# Side-chain changes in a minibinder against a putative Zn-binding protein

This site asks a binder to cover exposed hydrophobic side chains while also satisfying the polar groups and open backbone edge beside them. It belongs to a putative Zn-binding protein involved in type VI secretion, from Yersiniaceae, and the sequence may represent a single domain.

Target sequence: MTKPIIVLGDKTDHGGVVTTACSGFKSQGSLVACEGDTVVCPQHGTTVIIGHAQGFSVGGKNVAREGDQTSCGARLIARHYSLSSGR

Starting minibinder, 90 residues: SRKRIMRIARRAAFAFKAMGEEGLSKDEAIKKIAKKAGISSAKMRRYMVLGLEIIRKHMPNVHYSHEEDAGFILAMFLDKNKVPLKLDQD

In silico complex, binder last:
């Protein structure tokens, strides 16, 4: 099963926003986010995208996908559906 | 051969990345990366075609709608194979 990737400006189910995206890649003008990128949560302040053992990486960091969690337990919500990756 | 596949993936990745990151047309990206790699534009164009075939064969669980995203996918392929994303000249 593939999931859409996460880009700068994507939201979470806590109302948070992805504020950094340090993969080194853009997709259709949007910067692709990875593990360790910052999510500013209105409830929890500055949080980070959590990496996991499965999925694809660039530069040794997991590519963030819809449903991935942040350090405060929020789940990422994708807007960018033209690029998706599997486990 | 593994060395040839990785050379193709590296060269193609940089060309597609130039399209997506720098806003270059396909022809502009081919010319730029061919010069940096010390190969003809025709050969660079061939590497890009072969790069798409590497994705089709080795990355079937990645879906993309825009050709320039092939650079990102090839970067993931290289990382999976523990090969750094570097443009070499050999």
């Amino acid at each position: 099963m593939t999931k859409p990737i996460i880009v700068l400006g994507d939201k979470t189910d806590h109302g948070g926003v992805v504020t950094t995206a340090c993969s080194g890649f853009k997709s259709q003008g949007s910067l692709v986010a990875c593990e360790g990128d910052t999510v500013v949560c209105p409830q929890h302040g500055t949080t980070v995208i959590i990496g996991h053992a499965q999925g694809f990486s660039v530069g040794g960091k997991n590519v963030a996908r819809e449903g991935d969690q942040t350090s405060c337990g929020a789940r990422l919500i994708a807007r960018h559906y033209s690029l998706s990756s599997g486990r | 051969s593994r060395k040839r596949i990785m050379r193709i993936a590296r060269r193609a990745a940089f060309a597609f990345k130039a399209m997506g990151e720098e806003g270059l047309s396909k022809d502009e990206a081919i010319k730029k990366i061919a010069k940096k790699a010390g190969i003809s534009s025709a050969k660079m164009r061939r590497y890009m075609v072969l790069g798409l075939e590497i994705i089709r064969k080795h990355m079937p669980n990645v879906h993309y709608s825009h050709e320039e995203d092939a650079g990102f996918i090839l970067a993931m392929f290289l990382d999976k194979n523990k090969v750094p994303l570097k443009l070499d000249q050999d």

The binder's fourth helix lies across target F25, F56, V58 and L83, while a short binder strand and its flanking loops pair with the backbone of target S82, S84 and G86. All structures and outcomes here are computed, and none has been confirmed by experiment. Each design is made from the best one so far, called the baseline, and compared with it.

## 1. H66->Q and G71->F

Together, H66->Q and G71->F give much lower predicted affinity. In the baseline, binder loop residue H66 hydrogen-bonds to target Q28, and G71 in the fourth helix just grazes target F25. The variant cannot be placed reliably, so its contacts are unknown and neither change can be singled out.

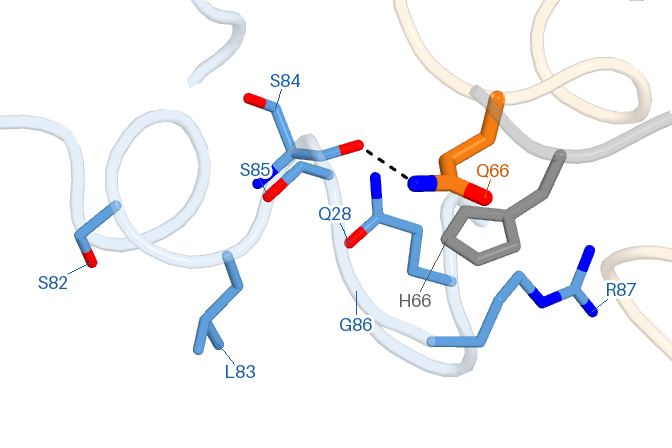
H66->Q is shown with target Q28 and S82 through R87, with the old side chain gray, the new one orange and target residues blue. These views use one predicted model apiece and draw its polar contacts as dashes; the text counts only contacts that most of the models share.

## 2. A75->Y

Predicted affinity is lower with A75->Y in the fourth helix. Alanine rests against target F25, and tyrosine reaches target V58 as well. However, binder E21 loses its packing against target F25 and K26, and binder N61 loses target F56. The ring may gain its contact by disturbing the surrounding fit.

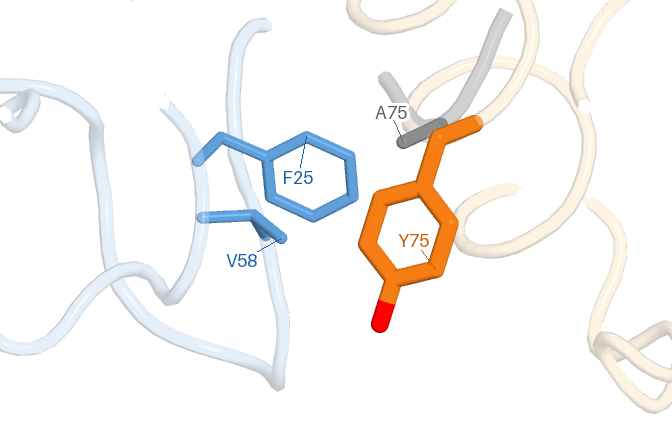
A75->Y is shown with target F25 and V58.

## 3. K17->F and N61->I

Combining K17->F in the first helix with N61->I in a loop lowers predicted affinity. Binder F17 still touches target F25 but cannot make lysine's hydrogen bond to the target G24 backbone, whereas I61 preserves asparagine's contacts. The bond from binder H66 to target Q28 also disappears, along with some packing. These losses may contribute, but the two changes are not separated.

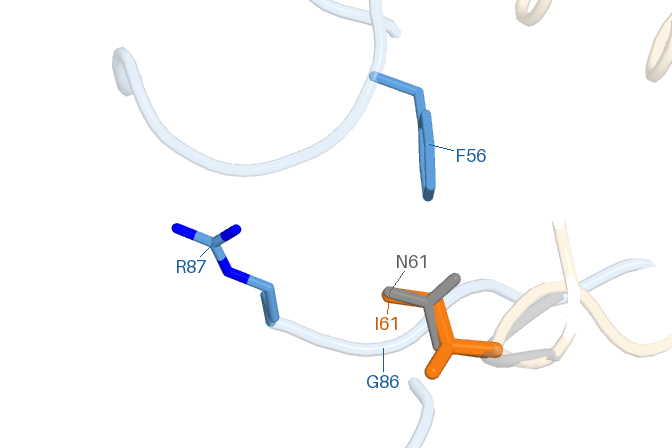
N61->I is shown with target F56, G86 and R87.

## 4. H63->K

With H63->K in the binder strand, predicted affinity is higher. Lysine keeps the backbone hydrogen bond to target S84 and adds packing against target T2. The reach of its flexible side chain plausibly helps, even though binder H66 loses its hydrogen bond to target Q28. This design becomes the baseline.

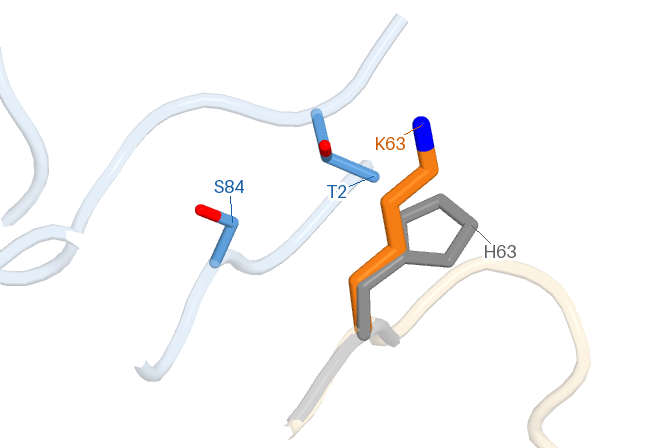
H63->K is shown with target T2 and S84.

## 5. I39->V and S65->A

The loop changes I39->V and S65->A raise predicted affinity. Binder position 39 has no persistent target contact before or after. Binder A65, like serine, lies against target S82 and shares a backbone hydrogen bond with it, so that pairing needs no hydroxyl on the binder. The contacts do not explain the gain, and both changes carry forward.

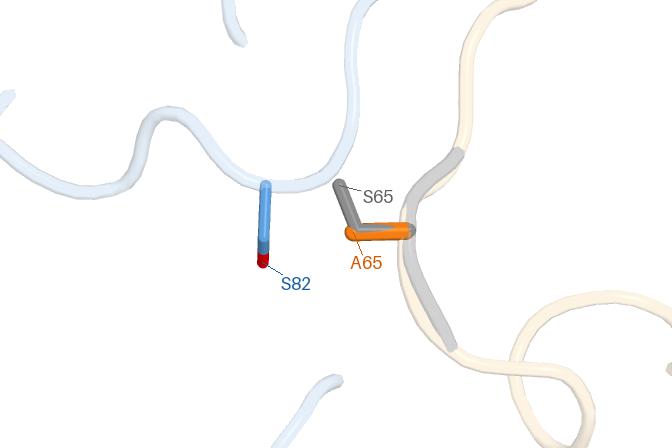
S65->A is shown with target S82.

## 6. M76->Y

M76->Y gives much lower predicted affinity. The baseline methionine extends from the fourth helix onto target F56 and V63, while the tyrosine variant has no dependable modelled placement. A flexible, unbranched chain may fit this hydrophobic space in a way that a rigid ring cannot.

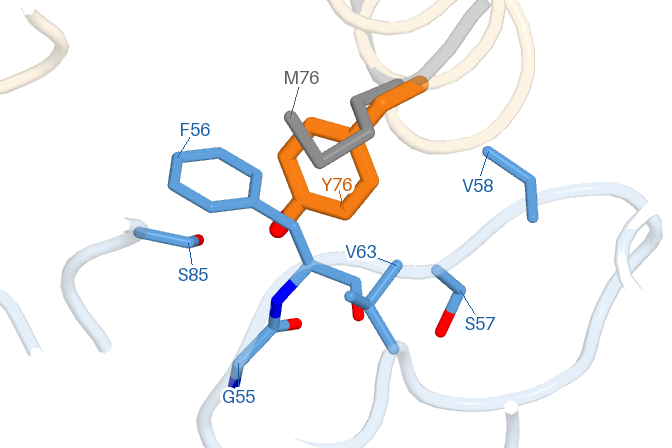
M76->Y, with the variant laid onto the earlier design's pose, is shown with target G55, F56, S57, V58, V63 and S85.

## 7. K63->Y

Predicted affinity is essentially unchanged by K63->Y. The strand keeps its backbone bond to target S84, the side chain exchanges target T2 for S82, and binder M76 gains contact with target S85. One set of packing contacts appears to substitute for the other, suggesting that a positive charge is not required here. The baseline retains K63.

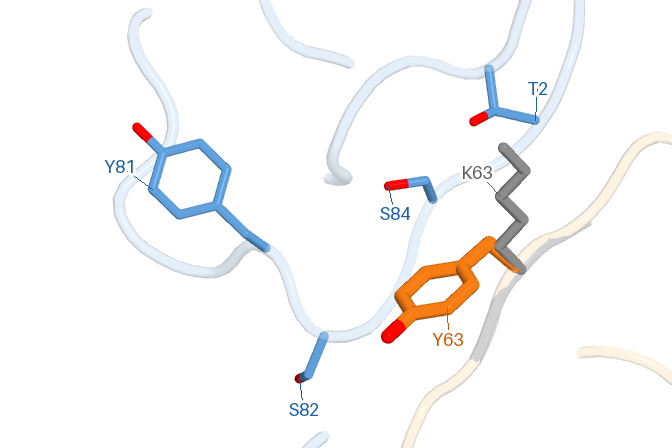
K63->Y is shown with target T2, Y81, S82 and S84.

## 8. A75->F

With A75->F, predicted affinity is far lower. Phenylalanine touches target F25 as alanine does, but binder L85 loses its own contact with that ring. Both aromatic replacements at this helix position are thus unfavorable, which suggests limited room. The contacts do not show why phenylalanine costs more than tyrosine.

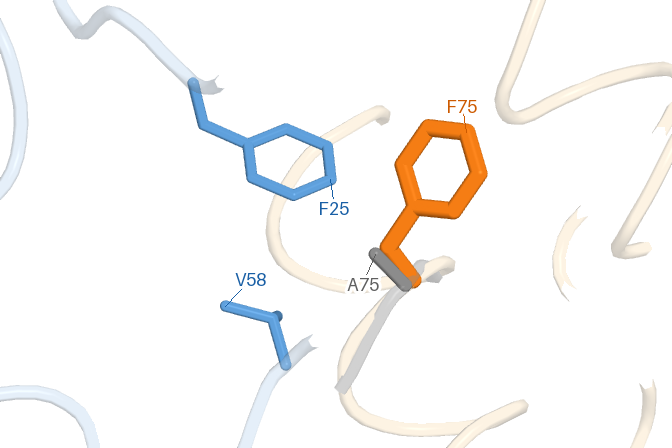
A75->F is shown with target F25 and V58.

## 9. K17->R and K63->G

The pair K17->R and K63->G lowers predicted affinity sharply. Binder R17 reproduces lysine's contacts with target G24 and F25. Binder G63 keeps the backbone bond to target S84 but gives up T2, and packing is also lost between binder E21 and target F25 and between binder M76 and target V63. Glycine may loosen the short strand, although a cost from arginine cannot be excluded.

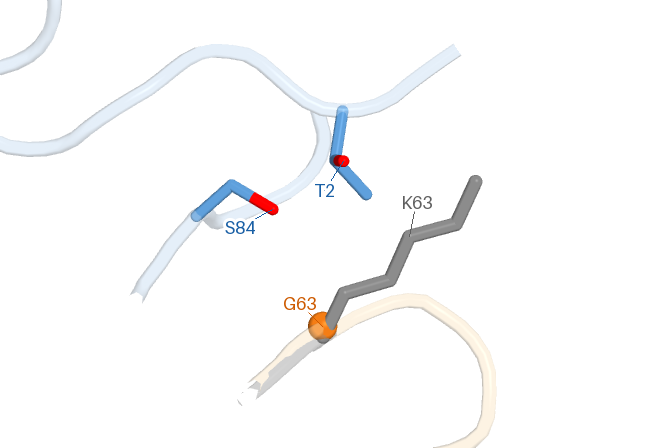
K63->G is shown with target T2 and S84.

## 10. K63->Q and H66->Q

Predicted affinity is much lower when K63->Q accompanies H66->Q. Binder Q63 retains the contacts with target T2 and S84. Binder Q66 only brushes target Q28 and S82, where histidine rests against Q28. Binder E68 also loses its hydrogen bond to target Q28, and binder E21 its packing against target F25 and K26. This pattern points toward position 66 without isolating it.

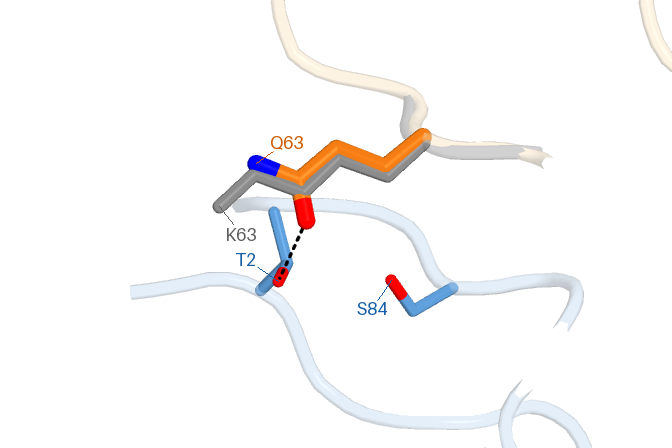
K63->Q is shown with target T2 and S84.

## 11. M76->F

M76->F leads to far lower predicted affinity. Methionine's contacts with target F56 and V63 give way to a complex too uncertain to interpret. Because phenylalanine fares like tyrosine, the likelier difficulty is the bulk and shape of the ring rather than tyrosine's hydroxyl.

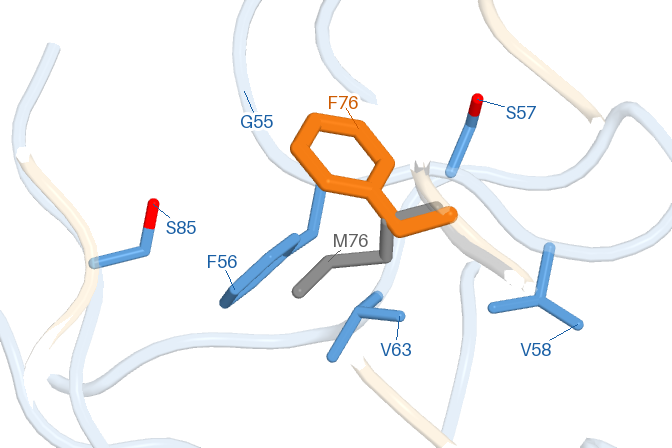
M76->F, with the variant laid onto the earlier design's pose, is shown with target G55, F56, S57, V58, V63 and S85.

## 12. F72->N

Predicted affinity falls steeply with F72->N. From the fourth helix, phenylalanine touches target F25, V32, V58, V63 and L83. With asparagine, the binder adopts a different pose in which this residue meets target I5 and F56. A small polar amide probably cannot fill the hydrophobic patch well enough to hold the original arrangement.

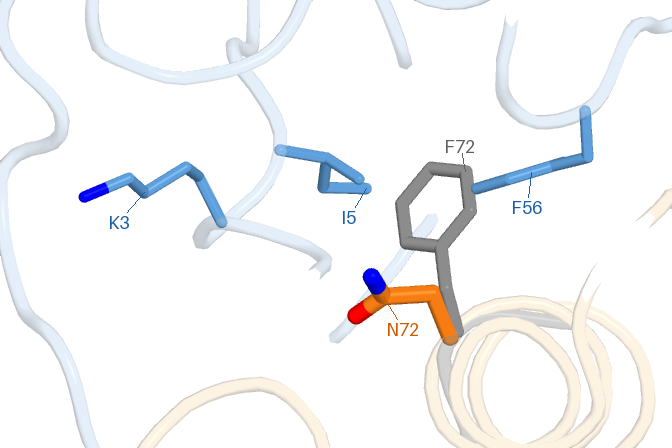
F72->N, with the old binder laid onto the new pose, is shown with target K3, I5 and F56.

## 13. E68->I

The change E68->I in the fourth helix yields much lower predicted affinity. Glutamate hydrogen-bonds to target Q28, whereas isoleucine makes no lasting target contact. Binder A65 also stops packing against target S82. This part of the site seems to need a polar partner for the glutamine amide, which a hydrocarbon side chain cannot supply.

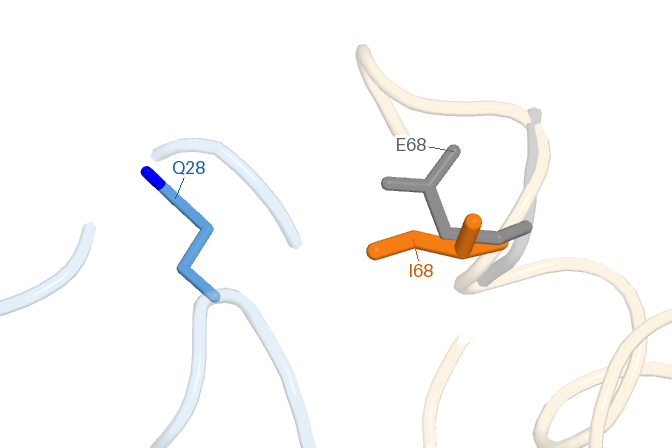
E68->I is shown with target Q28.

## 14. F72->E

With F72->E, predicted affinity is lower. The binder again shifts pose, and glutamate lies against target I5 and F56 while hydrogen-bonding to target S27. That bond may explain why the penalty is smaller than with asparagine, although rearranged complexes are hard to compare. Neither polar residue reproduces phenylalanine's hydrophobic contacts.

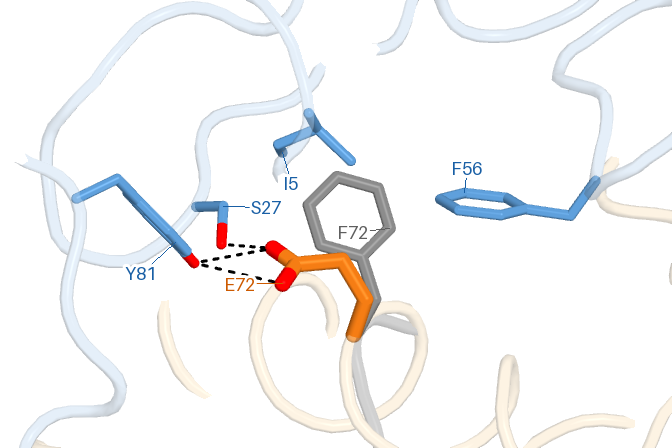
F72->E, with the old binder laid onto the new pose, is shown with target I5, S27, F56 and Y81.

## 15. D69->S

D69->S in the fourth helix lowers predicted affinity greatly. Aspartate hydrogen-bonds to target S27 and rests against S27 and L83, while serine only skims target L83. Binder H66 and E68 both lose their contacts with target Q28 as well. Serine is probably too short to replace the carboxylate, and these neighboring polar contacts appear to depend on one another.

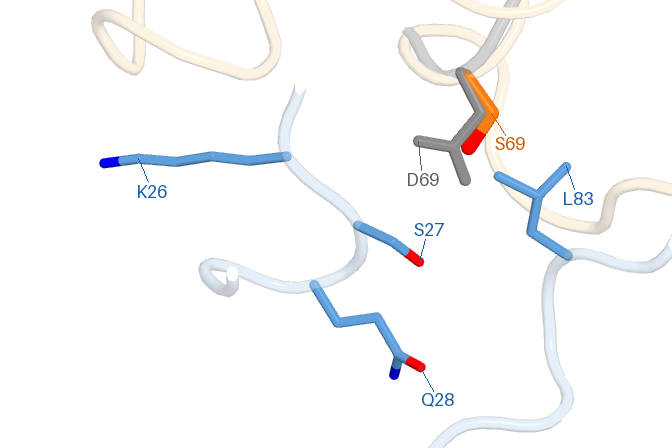
D69->S is shown with target K26, S27, Q28 and L83.

## 16. N61->W and V62->S

Predicted affinity is far lower for N61->W with V62->S. Binder W61 touches target F56 and L83 but lacks the backbone bond to target G86, and binder S62 loses valine's contact with target F56. The backbone bonds to target S84 and S82 vanish too. New contacts from binder D69 to the target Q28 backbone and from binder F72 to target I5 do not compensate. Loss of strand pairing is the likely cause, and either change could be responsible.

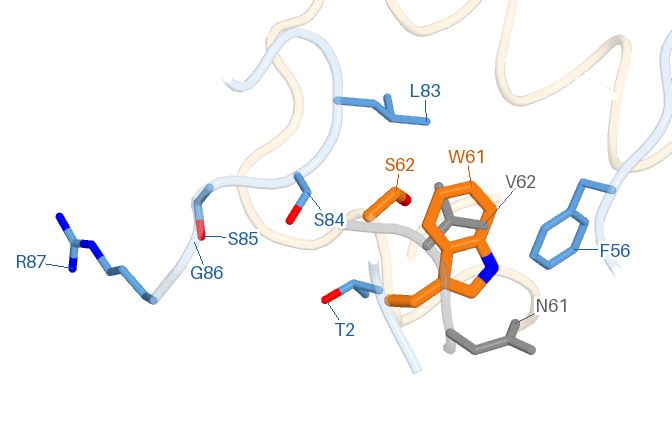
N61->W and V62->S are shown with target T2, F56 and L83 through R87.

## 17. K80->E

K80->E in the fourth helix gives higher predicted affinity. Lysine makes only glancing contact with target F56, whereas glutamate packs against it and forms a salt bridge with target R87. Binder H66 also regains its hydrogen bond to target Q28. Reversing the charge plausibly turns repulsion from the arginine into attraction. The change joins the baseline.

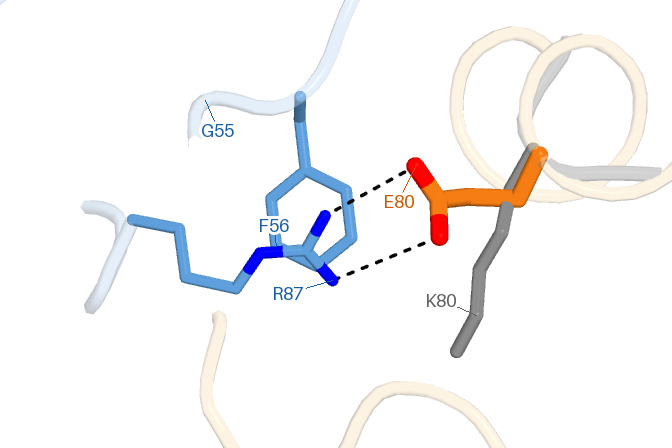
K80->E is shown with target G55, F56 and R87.

## 18. N61->T

N61->T leaves predicted affinity about the same. Threonine gives up asparagine's packing against target F56 but preserves the backbone bond to target G86. This loop position may therefore contribute more through its main chain than through that packing. The baseline keeps N61.

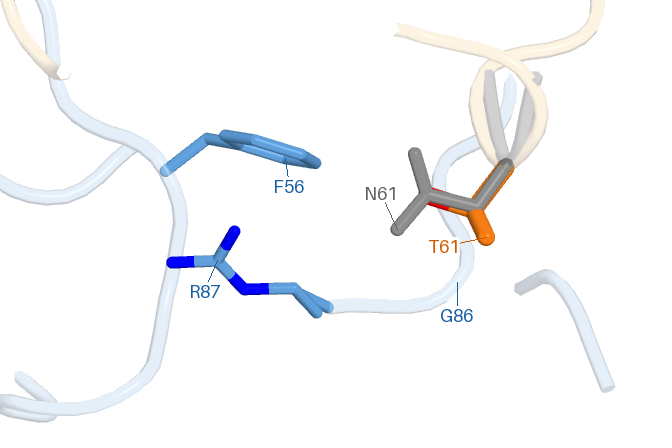
N61->T is shown with target F56, G86 and R87.

## The final design and what the target favors

Design 17 is the best overall. It carries I39->V, H63->K, S65->A and K80->E, its modelled interface is confident, and its predicted affinity is much higher than that of the starting binder.

Final sequence: SRKRIMRIARRAAFAFKAMGEEGLSKDEAIKKIAKKAGVSSAKMRRYMVLGLEIIRKHMPNVKYAHEEDAGFILAMFLDENKVPLKLDQD

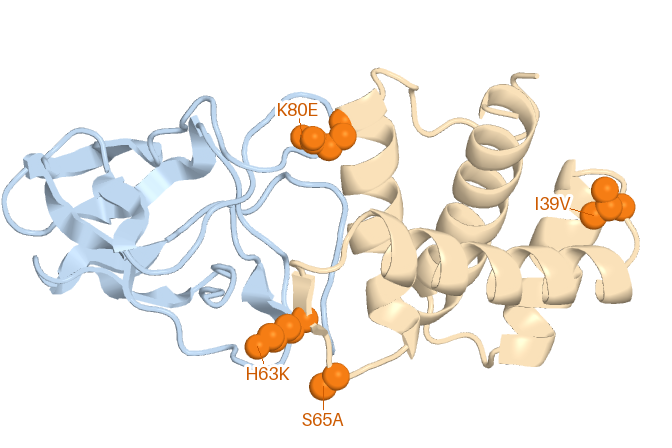
The whole final complex is shown with the target pale blue, the binder pale orange and the side chains that differ from the start as orange spheres.

The predictions favor a helix whose side chains match the shape of the target's hydrophobic patch. On the binder, this means phenylalanine at 72, a small alanine at 75 against target F25, and a flexible methionine at 76 against target F56 and V63.

Around that patch, they favor acidic binder residues with specific partners: E68 for target Q28, D69 for target S27 and E80 for target R87. Keeping binder K17, V62 and H66 is also consistent with the predictions, although each is altered only alongside another change.

Along binder positions 61 to 65, the favored designs preserve backbone pairing with target G86, S84 and S82. Side chains have some latitude here: asparagine or threonine serves at 61, lysine or tyrosine at 63, and alanine at 65, whose benefit is not separated from that of valine at 39.

The predictions disfavor polar residues at binder position 72, aromatic rings at 75 or 76, and removal of the carboxylates at 68 or 69. Changes that loosen or unpair the short strand also appear costly, even when they bring new contacts elsewhere.